Q: What is the target?

A: It is a DinB-like domain-containing protein from Bacteroidota, possibly just one domain of it. The binder is a 71-residue minibinder.

Q: These are the starting sequences.

Target: MHAEQRKKLINELTDLIRGGNAHVTLEEAITGVPAHLRTVIPDNLPYSIWQLLEHIRIAQKDIVDFSISKDYKTLIWPDEYWPQPTDNVSDEQWEDSVAEINDDQRRFFDLLRDESKDLFSPLPWGSGQNIVREAMLIADHNSYHIAEIIVARRLLGIWK

Binder: QSIKFEKIKVSEEKYKELAKEMREYMEKKGYSRHSPSALLYDKKTGIARFWPEGMTEKDNEELYKIFKKFK

A model of the two together, with the target as the first chain:
């Protein structure tokens, strides 16, 4: 891949994961959620805002760990992709979840910028996945569940 | 309105059987562990929730049949 083309691709993938062009970002989706509503499961939705936030974190970390090393831990669907049920989420737990999401995105962006990596070659420990595919998966999965956070907030009467 | 997800009350032991059967079906069909289909269990209430998403209509129906077997 030509070096200039690689840089443009990395910029597009990074922008897509960060969001904010076509869709609300994660930060915008969760700003202003009252603490007492973090764990409330709205009628007609199967999960709370906290469960969705943690699902984003867990699934993204899984994708990032897989992309970086053969030594990643395989998670067991469904239970290892969701947080344990809880009635209370502290400000610290909430902030730690967001911080980890951002830290794992930074780990992934460092991978994209590593010029020793061929972004289109299948990962040797995978089943044909390449780093571009994993970048698109992060963006796709996050956007899907961020939209559900907004739906949950609308159902609770707390969207803006 | 046709409900896309249902709730069942189920023991933790039976929930583990349900989850295993769904996971094996998804693996057999080649679906990703990042599927938007959700299966959630609340140990305090014994309520399992299943929300089928992102698969073929046939596969969603088969997973729903598995879920209903434990009702």
């Amino acid at each position: 891949m030509h070096a200039e083309q690689r840089k443009k691709l990395i910029n597009e993938l990074t922008d897509l994961i960060r969001g904010g062009n076509a869709h609300v970002t994660l930060e915008e989706a969760i700003t202003g959620v009252p603490a007492h509503l973090r764990t409330v499961i709205p009628d007609n939705l199967p999960y709370s805002i906290w469960q969705l936030l943690e699902h984003i974190r867990i699934a993204q970390k899984d994708i990032v760990d897989f992309s970086i090393s053969k030594d990643y831990k395989t998670l067991i669907w469904p239970d290892e992709y969701w947080p344990q049920p809880t009635d209370n989420v502290s400000d610290e737990q909430w902030e730690d979840s967001v911080a980890e999401i951002n830290d794992d995105q930074r780990r992934f962006f460092d991978l994209l910028r590593d010029e020793s990596k061929d972004l289109f070659s299948p990962l040797p420990w995978g089943s044909g996945q390449n780093i571009v595919r994993e970048a698109m998966l992060i963006a796709d999965h996050n956007s899907y569940h961020i939209a559900e956070i907004i739906v949950a907030r609308r159902l609770l009467g707390i969207w803006k | 309105q046709s409900i896309k997800f249902e709730k069942i009350k189920v023991s933790e032991e039976k929930y583990k059987e349900l989850a295993k059967e769904m996971r094996e079906y998804m693996e057999k069909k080649g679906y990703s562990r990042h599927s938007p289909s959700a299966l959630l269990y609340d140990k305090k209430t014994g309520i399992a929730r299943f929300w089928p998403e992102g698969m073929t209509e046939k596969d969603n129906e088969e997973l729903y049949k598995i879920f209903k077997k434990f009702k």

Where do they meet?

A: The site combines target loops, including Asn44 to Tyr47, with helical residues such as Asp62 and Tyr144 and an aromatic-rich stretch from Trp77 to Trp82. All structures and outcomes here are computed predictions from a model, not experimental measurements.

Q: Round 1 tries Y15L and R33S. What do the original residues touch?

A: Tyr15, in the binder's first helix, hydrogen-bonds to target Asp79, and its loop residue Arg33 does likewise with target Tyr81. The variant is far less likely to bind, by the model. It has no reliable placement, perhaps because both polar links are lost together.

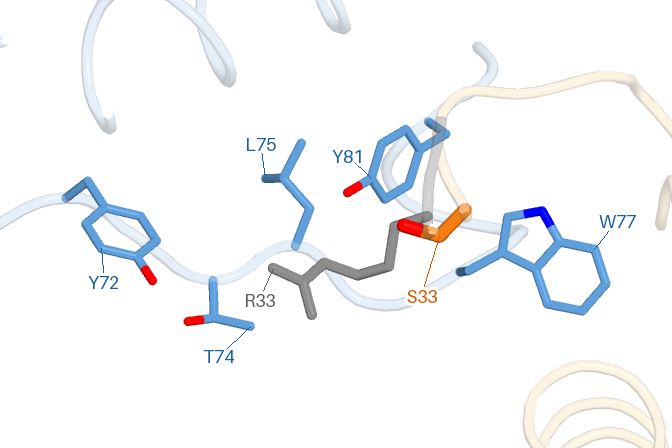
R33S near target Trp77 and Tyr81, with the old side chain gray, the new one orange and target residues blue. Each close-up shows one of several predicted models, with close polar atoms joined by dashes; the text goes by what most predictions agree on, which may be fewer bonds.

Q: Round 2 brings F5Y, W51L and K68Q.

A: The binder's loop residue Phe5 lies against target Asn44 and Leu45, its third-strand Trp51 meets target Pro46, and its second-helix Lys68 has no regular partner. This design is predicted to bind better and becomes the current lead. Tyr5 extends to Pro46, which Leu51 still touches, though binder Glu53 loses its hydrogen bond to target Tyr144. Fuller coverage of the proline may help, but no replacement is isolated.

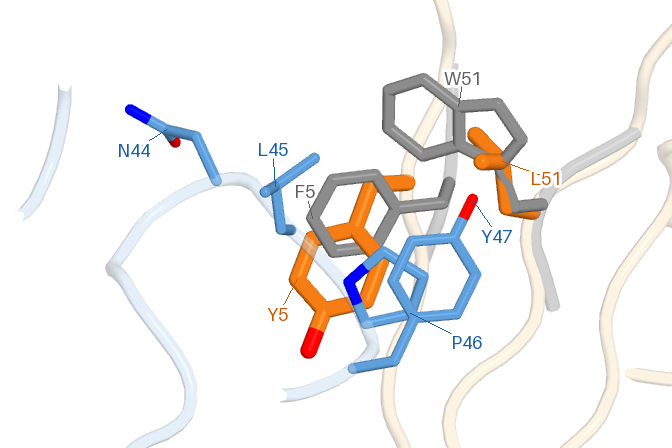
F5Y and W51L beside target Asn44, Leu45, Pro46 and Tyr47.

Q: What about A38Y with R49F in round 3?

A: Ala38, on the binder's second strand, nestles against target Tyr47 and Trp82, while third-strand Arg49 touches target Pro46. The pair comes out far behind the current lead in the prediction. Phe49 keeps the proline contact, but Tyr38 meets target Trp77 instead, suggesting that its ring cannot fit alanine's space.

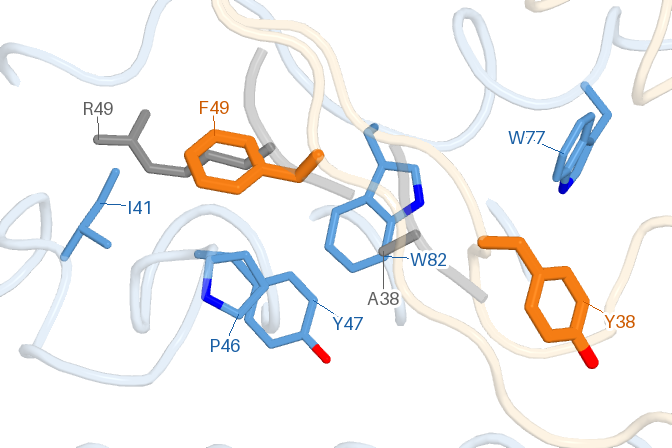
A38Y and R49F with target Pro46, Tyr47, Trp77 and Trp82.

Q: Round 4 pairs R33P with F70Y.

A: In the current lead, binder Arg33 forms a salt bridge with target Asp62 and leans on Tyr81. Phe70, in the binder's second helix, makes no lasting contact. A weaker binder is expected. Pro33 touches target Trp77 and Tyr81 but cannot pair with a charge, a possible cost; Tyr70 stays off the interface.

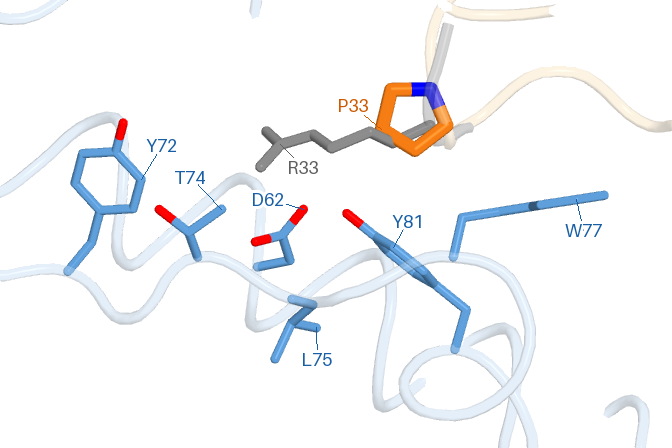
R33P near target Asp62, Trp77 and Tyr81.

Q: And round 5, with I8M, R33P and N60M?

A: Binder Arg33 has those same partners, while first-strand Ile8 and second-helix Asn60 have none on the target. The prediction is for worse binding. Neither methionine engages, and Pro33 again trades the salt bridge for Trp77. New backbone hydrogen bonds to target Gln84 apparently fail to compensate.

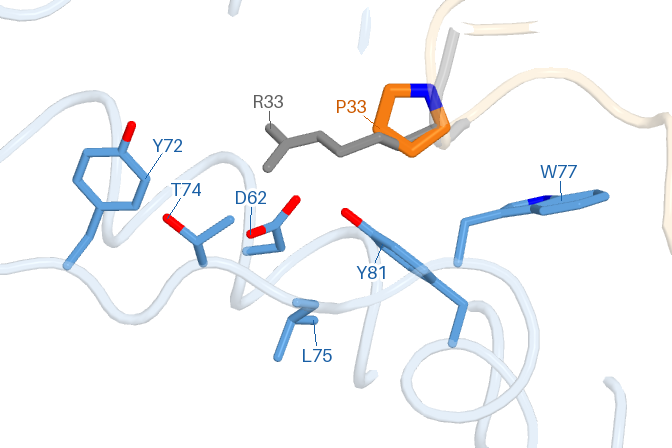
R33P with target Asp62, Leu75, Trp77 and Tyr81.

Q: Round 6 makes one replacement, L40Q.

A: Leu40, on the binder's second strand, rests against target Tyr47 and Trp82. By the model, binding becomes much less likely. Gln40 hydrogen-bonds to the backbone of target Pro46, but both ring contacts vanish, and binder Tyr5 and Ala19 lose contacts too. This aromatic patch seems to need a nonpolar partner.

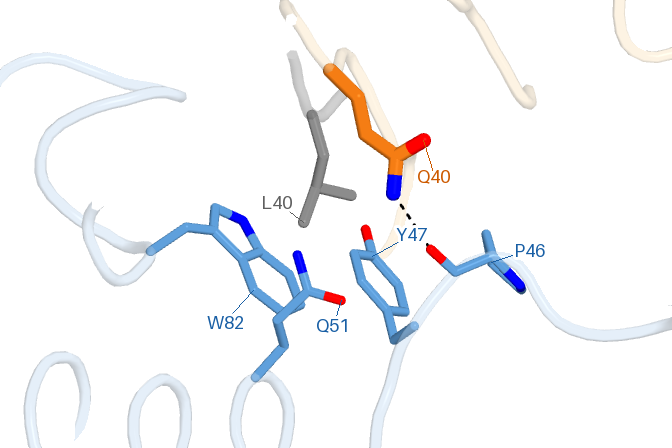
L40Q beside target Pro46, Tyr47 and Trp82.

Q: How do A38P and L40H fare in round 7?

A: Both original binder residues contact target Tyr47 and Trp82. The variant is expected to be a much weaker binder. Pro38 shifts to target Trp77, and His40 touches Pro46 and hydrogen-bonds to Tyr47. Neither reaches Trp82, and binder Tyr5 lets go of the target loop. Proline may distort the strand, while histidine may be too polar here.

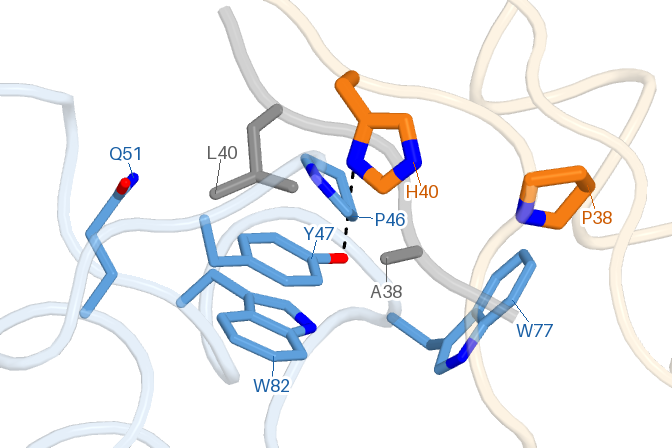
A38P and L40H among target Pro46, Tyr47, Trp77 and Trp82.

Q: Round 8 combines H34N, P36A and A38M.

A: In a binder loop, His34 hydrogen-bonds to target Asp62 and touches Ile63 and Leu137, while Pro36 meets target Tyr144. Binder Ala38 sits against target Tyr47 and Trp82. The combination comes out behind in the prediction. Ala36 and Met38 keep their partners, but Asn34 only grazes its surroundings, making the loss of histidine's contacts a plausible cause.

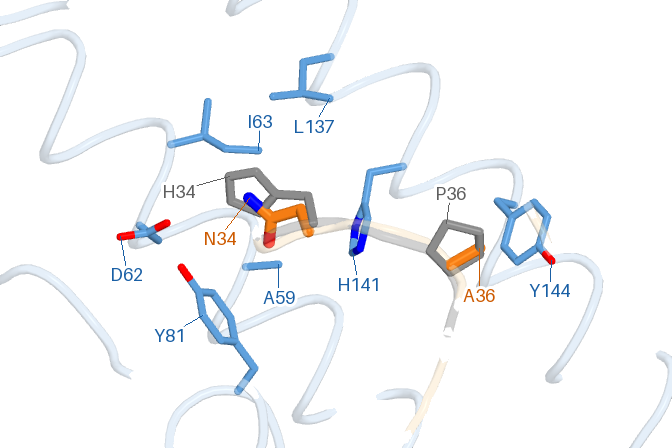
H34N and P36A near target Asp62, Ile63, Leu137 and Tyr144.

Q: What does N60M do alone in round 9?

A: Binder Asn60 has no consistent contact with the target. The design is predicted to bind worse. Met60 also stays clear, and contacts are even gained elsewhere, so the interface does not explain the result.

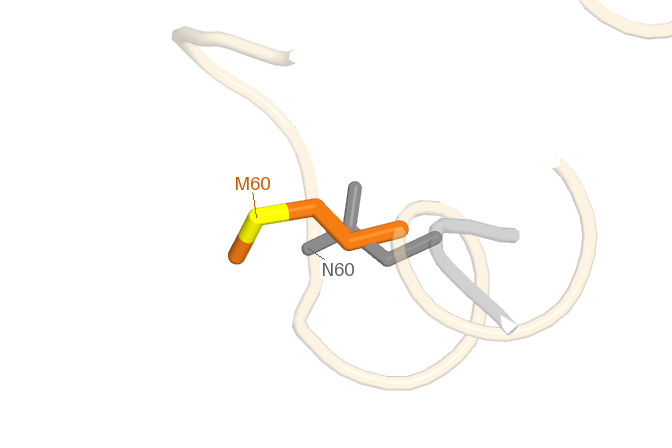
N60M, with no target residue close enough to draw.

Q: Round 10 tries R33D.

A: Binder Arg33 pairs with target Asp62 and lies along Tyr81. With aspartate there, the model makes binding less likely. Asp33 merely brushes Tyr81 and forms no salt bridge, probably because it is short and carries the same charge as Asp62.

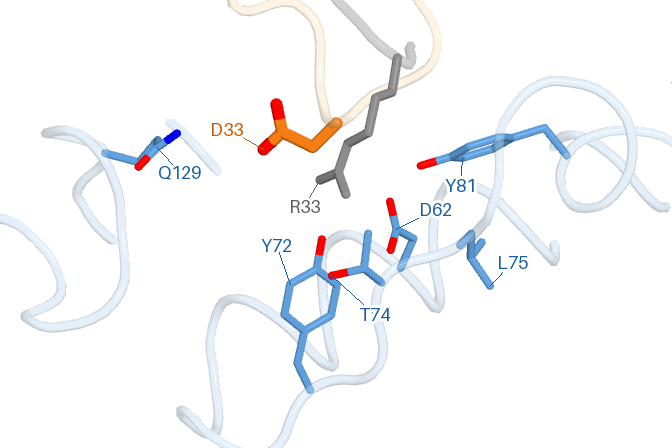
R33D near target Asp62 and Tyr81.

Q: What happens with R23K and L51M in round 11?

A: Arg23, in the binder's first helix, touches target Ile76 and Trp77 and hydrogen-bonds to the latter's backbone. Binder Leu51 meets target Pro46. Predicted binding is far worse. Met51 retains its partner, but Lys23 keeps only the Trp77 contact, without the hydrogen bond, so charge alone may not substitute for arginine's reach. Binder Glu53 also approaches the like-charged target Glu148.

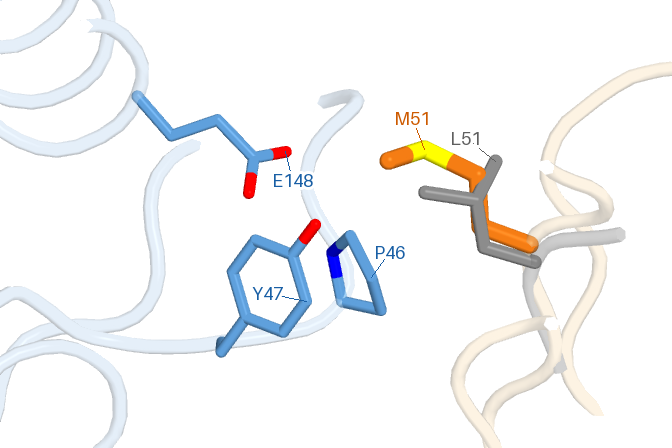
L51M with target Pro46, Tyr47 and Glu148.

Q: Round 12 introduces Y5F and M22F.

A: Binder Tyr5 spans target Asn44 to Pro46, and first-helix Met22 only skims target Trp77. This variant is expected to be a weaker binder. Phe5 loses Asn44, while Phe22 settles against Trp77 as binder Leu39 loses it. Either the missing hydroxyl or crowding around the tryptophan could be responsible.

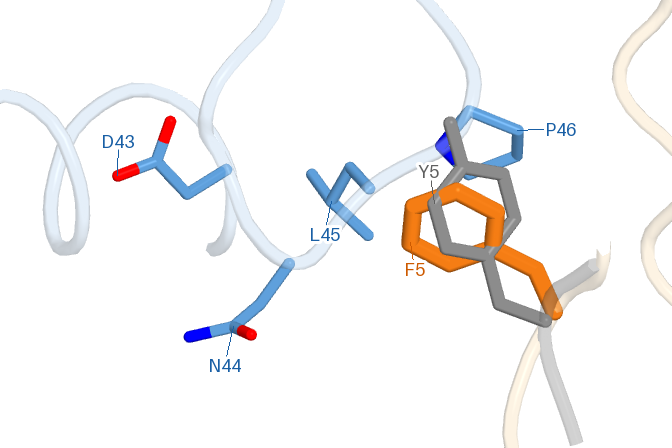
Y5F beside target Asn44, Leu45 and Pro46.

Q: In round 13, the replacements are R33N, L39N and K43L.

A: Binder Arg33 engages target Asp62 and Tyr81, second-strand Leu39 covers target Trp77 and Pro78, and loop residue Lys43 lightly touches target Gln84 and Pro85. The trio falls far behind in the prediction. No dependable arrangement emerges; removing a salt bridge and a nonpolar contact together may be too much.

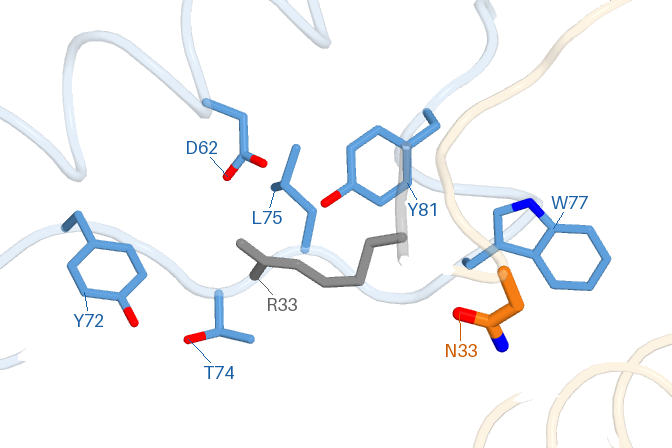
R33N, overlaid on the earlier design's pose, near target Asp62, Trp77 and Tyr81.

Q: What of A19V, R33Q and K44L in round 14?

A: The binder's first-helix Ala19 sits against target Pro78, while its Arg33 and loop residue Lys44 form salt bridges with target Asp62 and Asp87, respectively. The model rates this design much less likely to bind and cannot place it with confidence. Both charge pairs are removed, and valine may crowd the proline, but these effects cannot be separated.

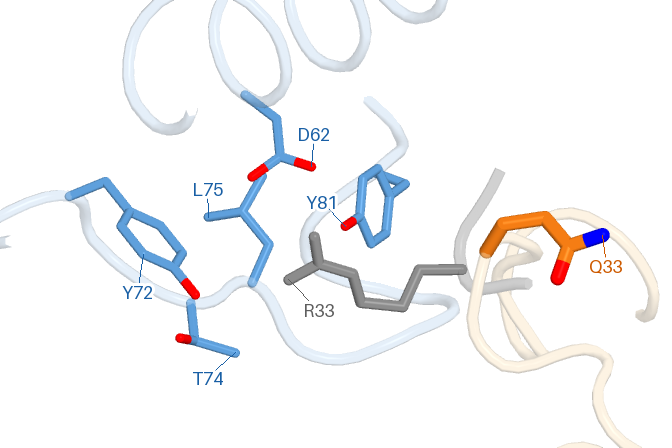
R33Q, overlaid on the earlier design's pose, near target Asp62 and Tyr81.

Q: Round 15 tests M26W.

A: Met26, in the binder's first helix, lies against target Trp77. The variant is predicted to bind far worse. Trp26 still touches Trp77, but binder Ala19 loses target Pro78, and binder Tyr5 loses Asn44 and Leu45. The bulky ring probably pushes the binder out of position.

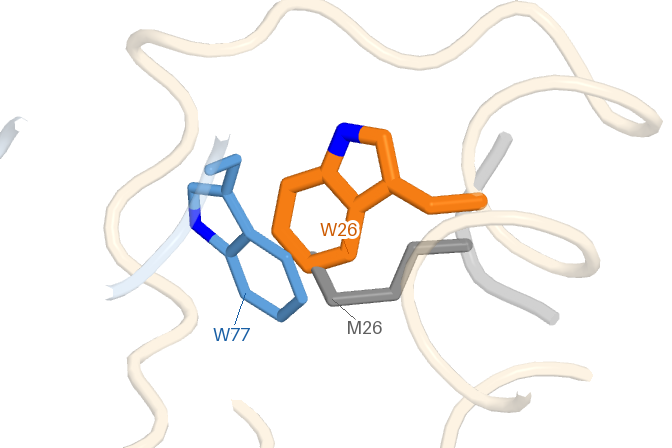
M26W next to target Trp77.

Q: And I8M by itself in round 16?

A: Ile8, on the binder's first strand, has no regular target partner. The variant comes out ahead in the prediction and becomes the current lead. Met8 has no partner either, so contacts do not explain the gain; an effect on the binder's own fold is possible.

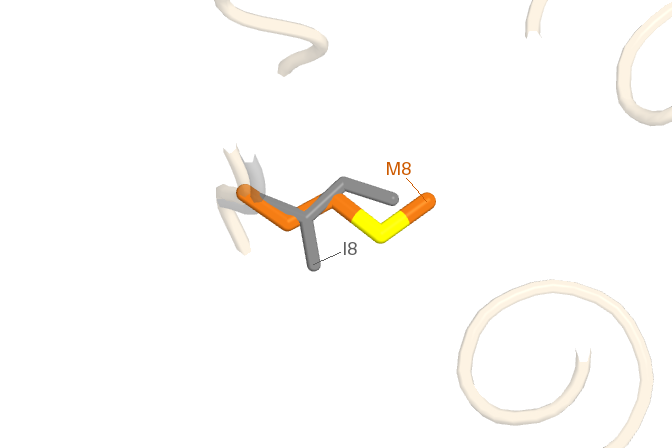
I8M, with no target residue near enough to show.

Q: Round 17 joins Y25F and N60M.

A: Neither Tyr25, in the binder's first helix, nor its Asn60 holds on to the target. A stronger binder is expected, and this is now the current lead. The new residues also stay off the interface, while binder His34 loses target Leu137 and binder Leu39 loses Trp77, leaving the gain unexplained. N60M alone was unfavorable earlier, so Phe25 or the changed background may matter.

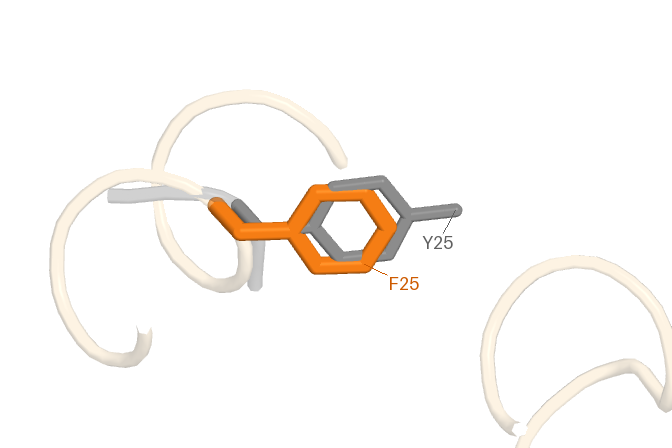
Y25F, with no target residue within drawing range.

Q: What does R33P do on this background in round 18?

A: Binder Arg33 now rests on target Tyr81 without the salt bridge. Proline is predicted to make binding much worse. It touches target Trp77 and Tyr81, and the two contacts just lost return. Lost charge pairing therefore cannot be the whole story; proline may constrain the loop unfavorably.

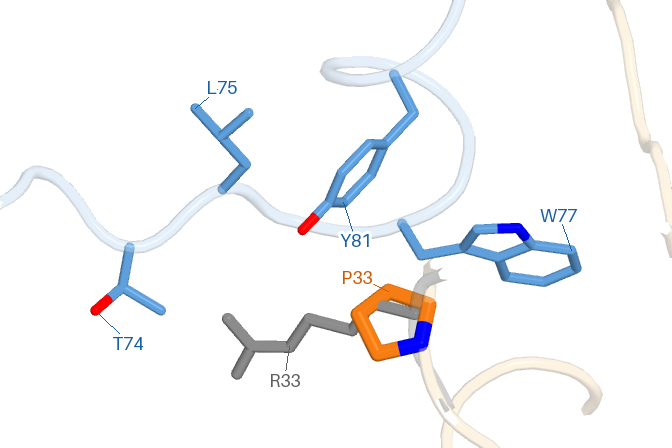
R33P near target Leu75, Trp77 and Tyr81.

Q: Round 19 couples R33P with T56S.

A: Binder Arg33 touches target Tyr81, while loop residue Thr56 makes no sustained contact. The pair lands far behind the current lead in the prediction. Pro33 keeps Tyr81 and Ser56 stays clear, but binder Tyr5 and Ala19 lose contacts, again consistent with proline unsettling the fit.

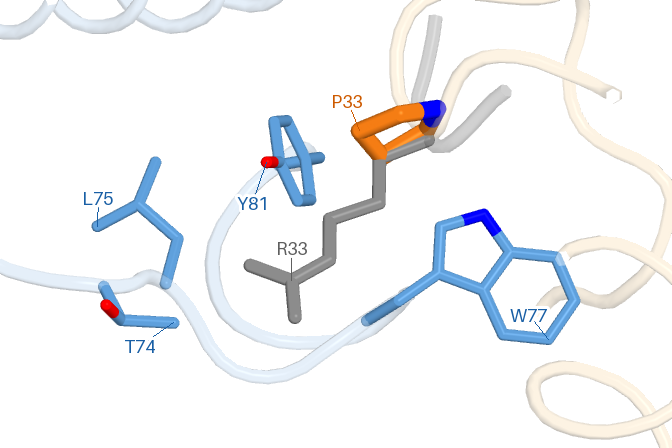
R33P with target Thr74, Leu75, Trp77 and Tyr81.

Q: Which design is best overall?

A: The one from round 17, carrying F5Y, I8M, Y25F, W51L, N60M and K68Q. It is predicted to bind far better than the start, with a confidently modelled interface.

Final binder: QSIKYEKMKVSEEKYKELAKEMREFMEKKGYSRHSPSALLYDKKTGIARFLPEGMTEKDMEELYKIFQKFK

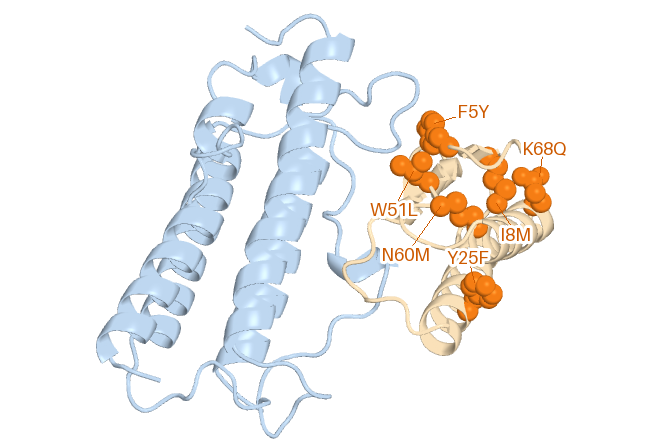
The final complex, with the target pale blue, the binder pale orange and side chains that differ from the start as orange spheres.

Q: What does this target want from a binder?

A: The predictions favor nonpolar side chains of suitable size against its rings. Binder Leu40 covers target Tyr47 and Trp82, with small Ala38 alongside. Binder Met22 and Met26 meet target Trp77, and binder Ala19 and Leu39 meet Pro78. Around target Pro46 sit binder Arg49, Leu51 and Tyr5, which also hydrogen-bonds to the backbone of target Leu45.

The favored designs keep polar links too: binder Tyr15 to target Asp79, Arg23 to the Trp77 backbone, His34 to Asp62 and Lys44 to Asp87. These positions were only changed in combination, so their individual worth is uncertain. Arginine is preferred at binder position 33, beside target Tyr81, as every variant replacing it fares worse in the prediction.

The clearest things to avoid in the binder, by the model, are glutamine at 40, tryptophan at 26, and proline or aspartate at 33, with weaker evidence against tyrosine or proline at 38. Positions off the interface, such as 8, also deserve attention, since predicted binding can improve without any new contact.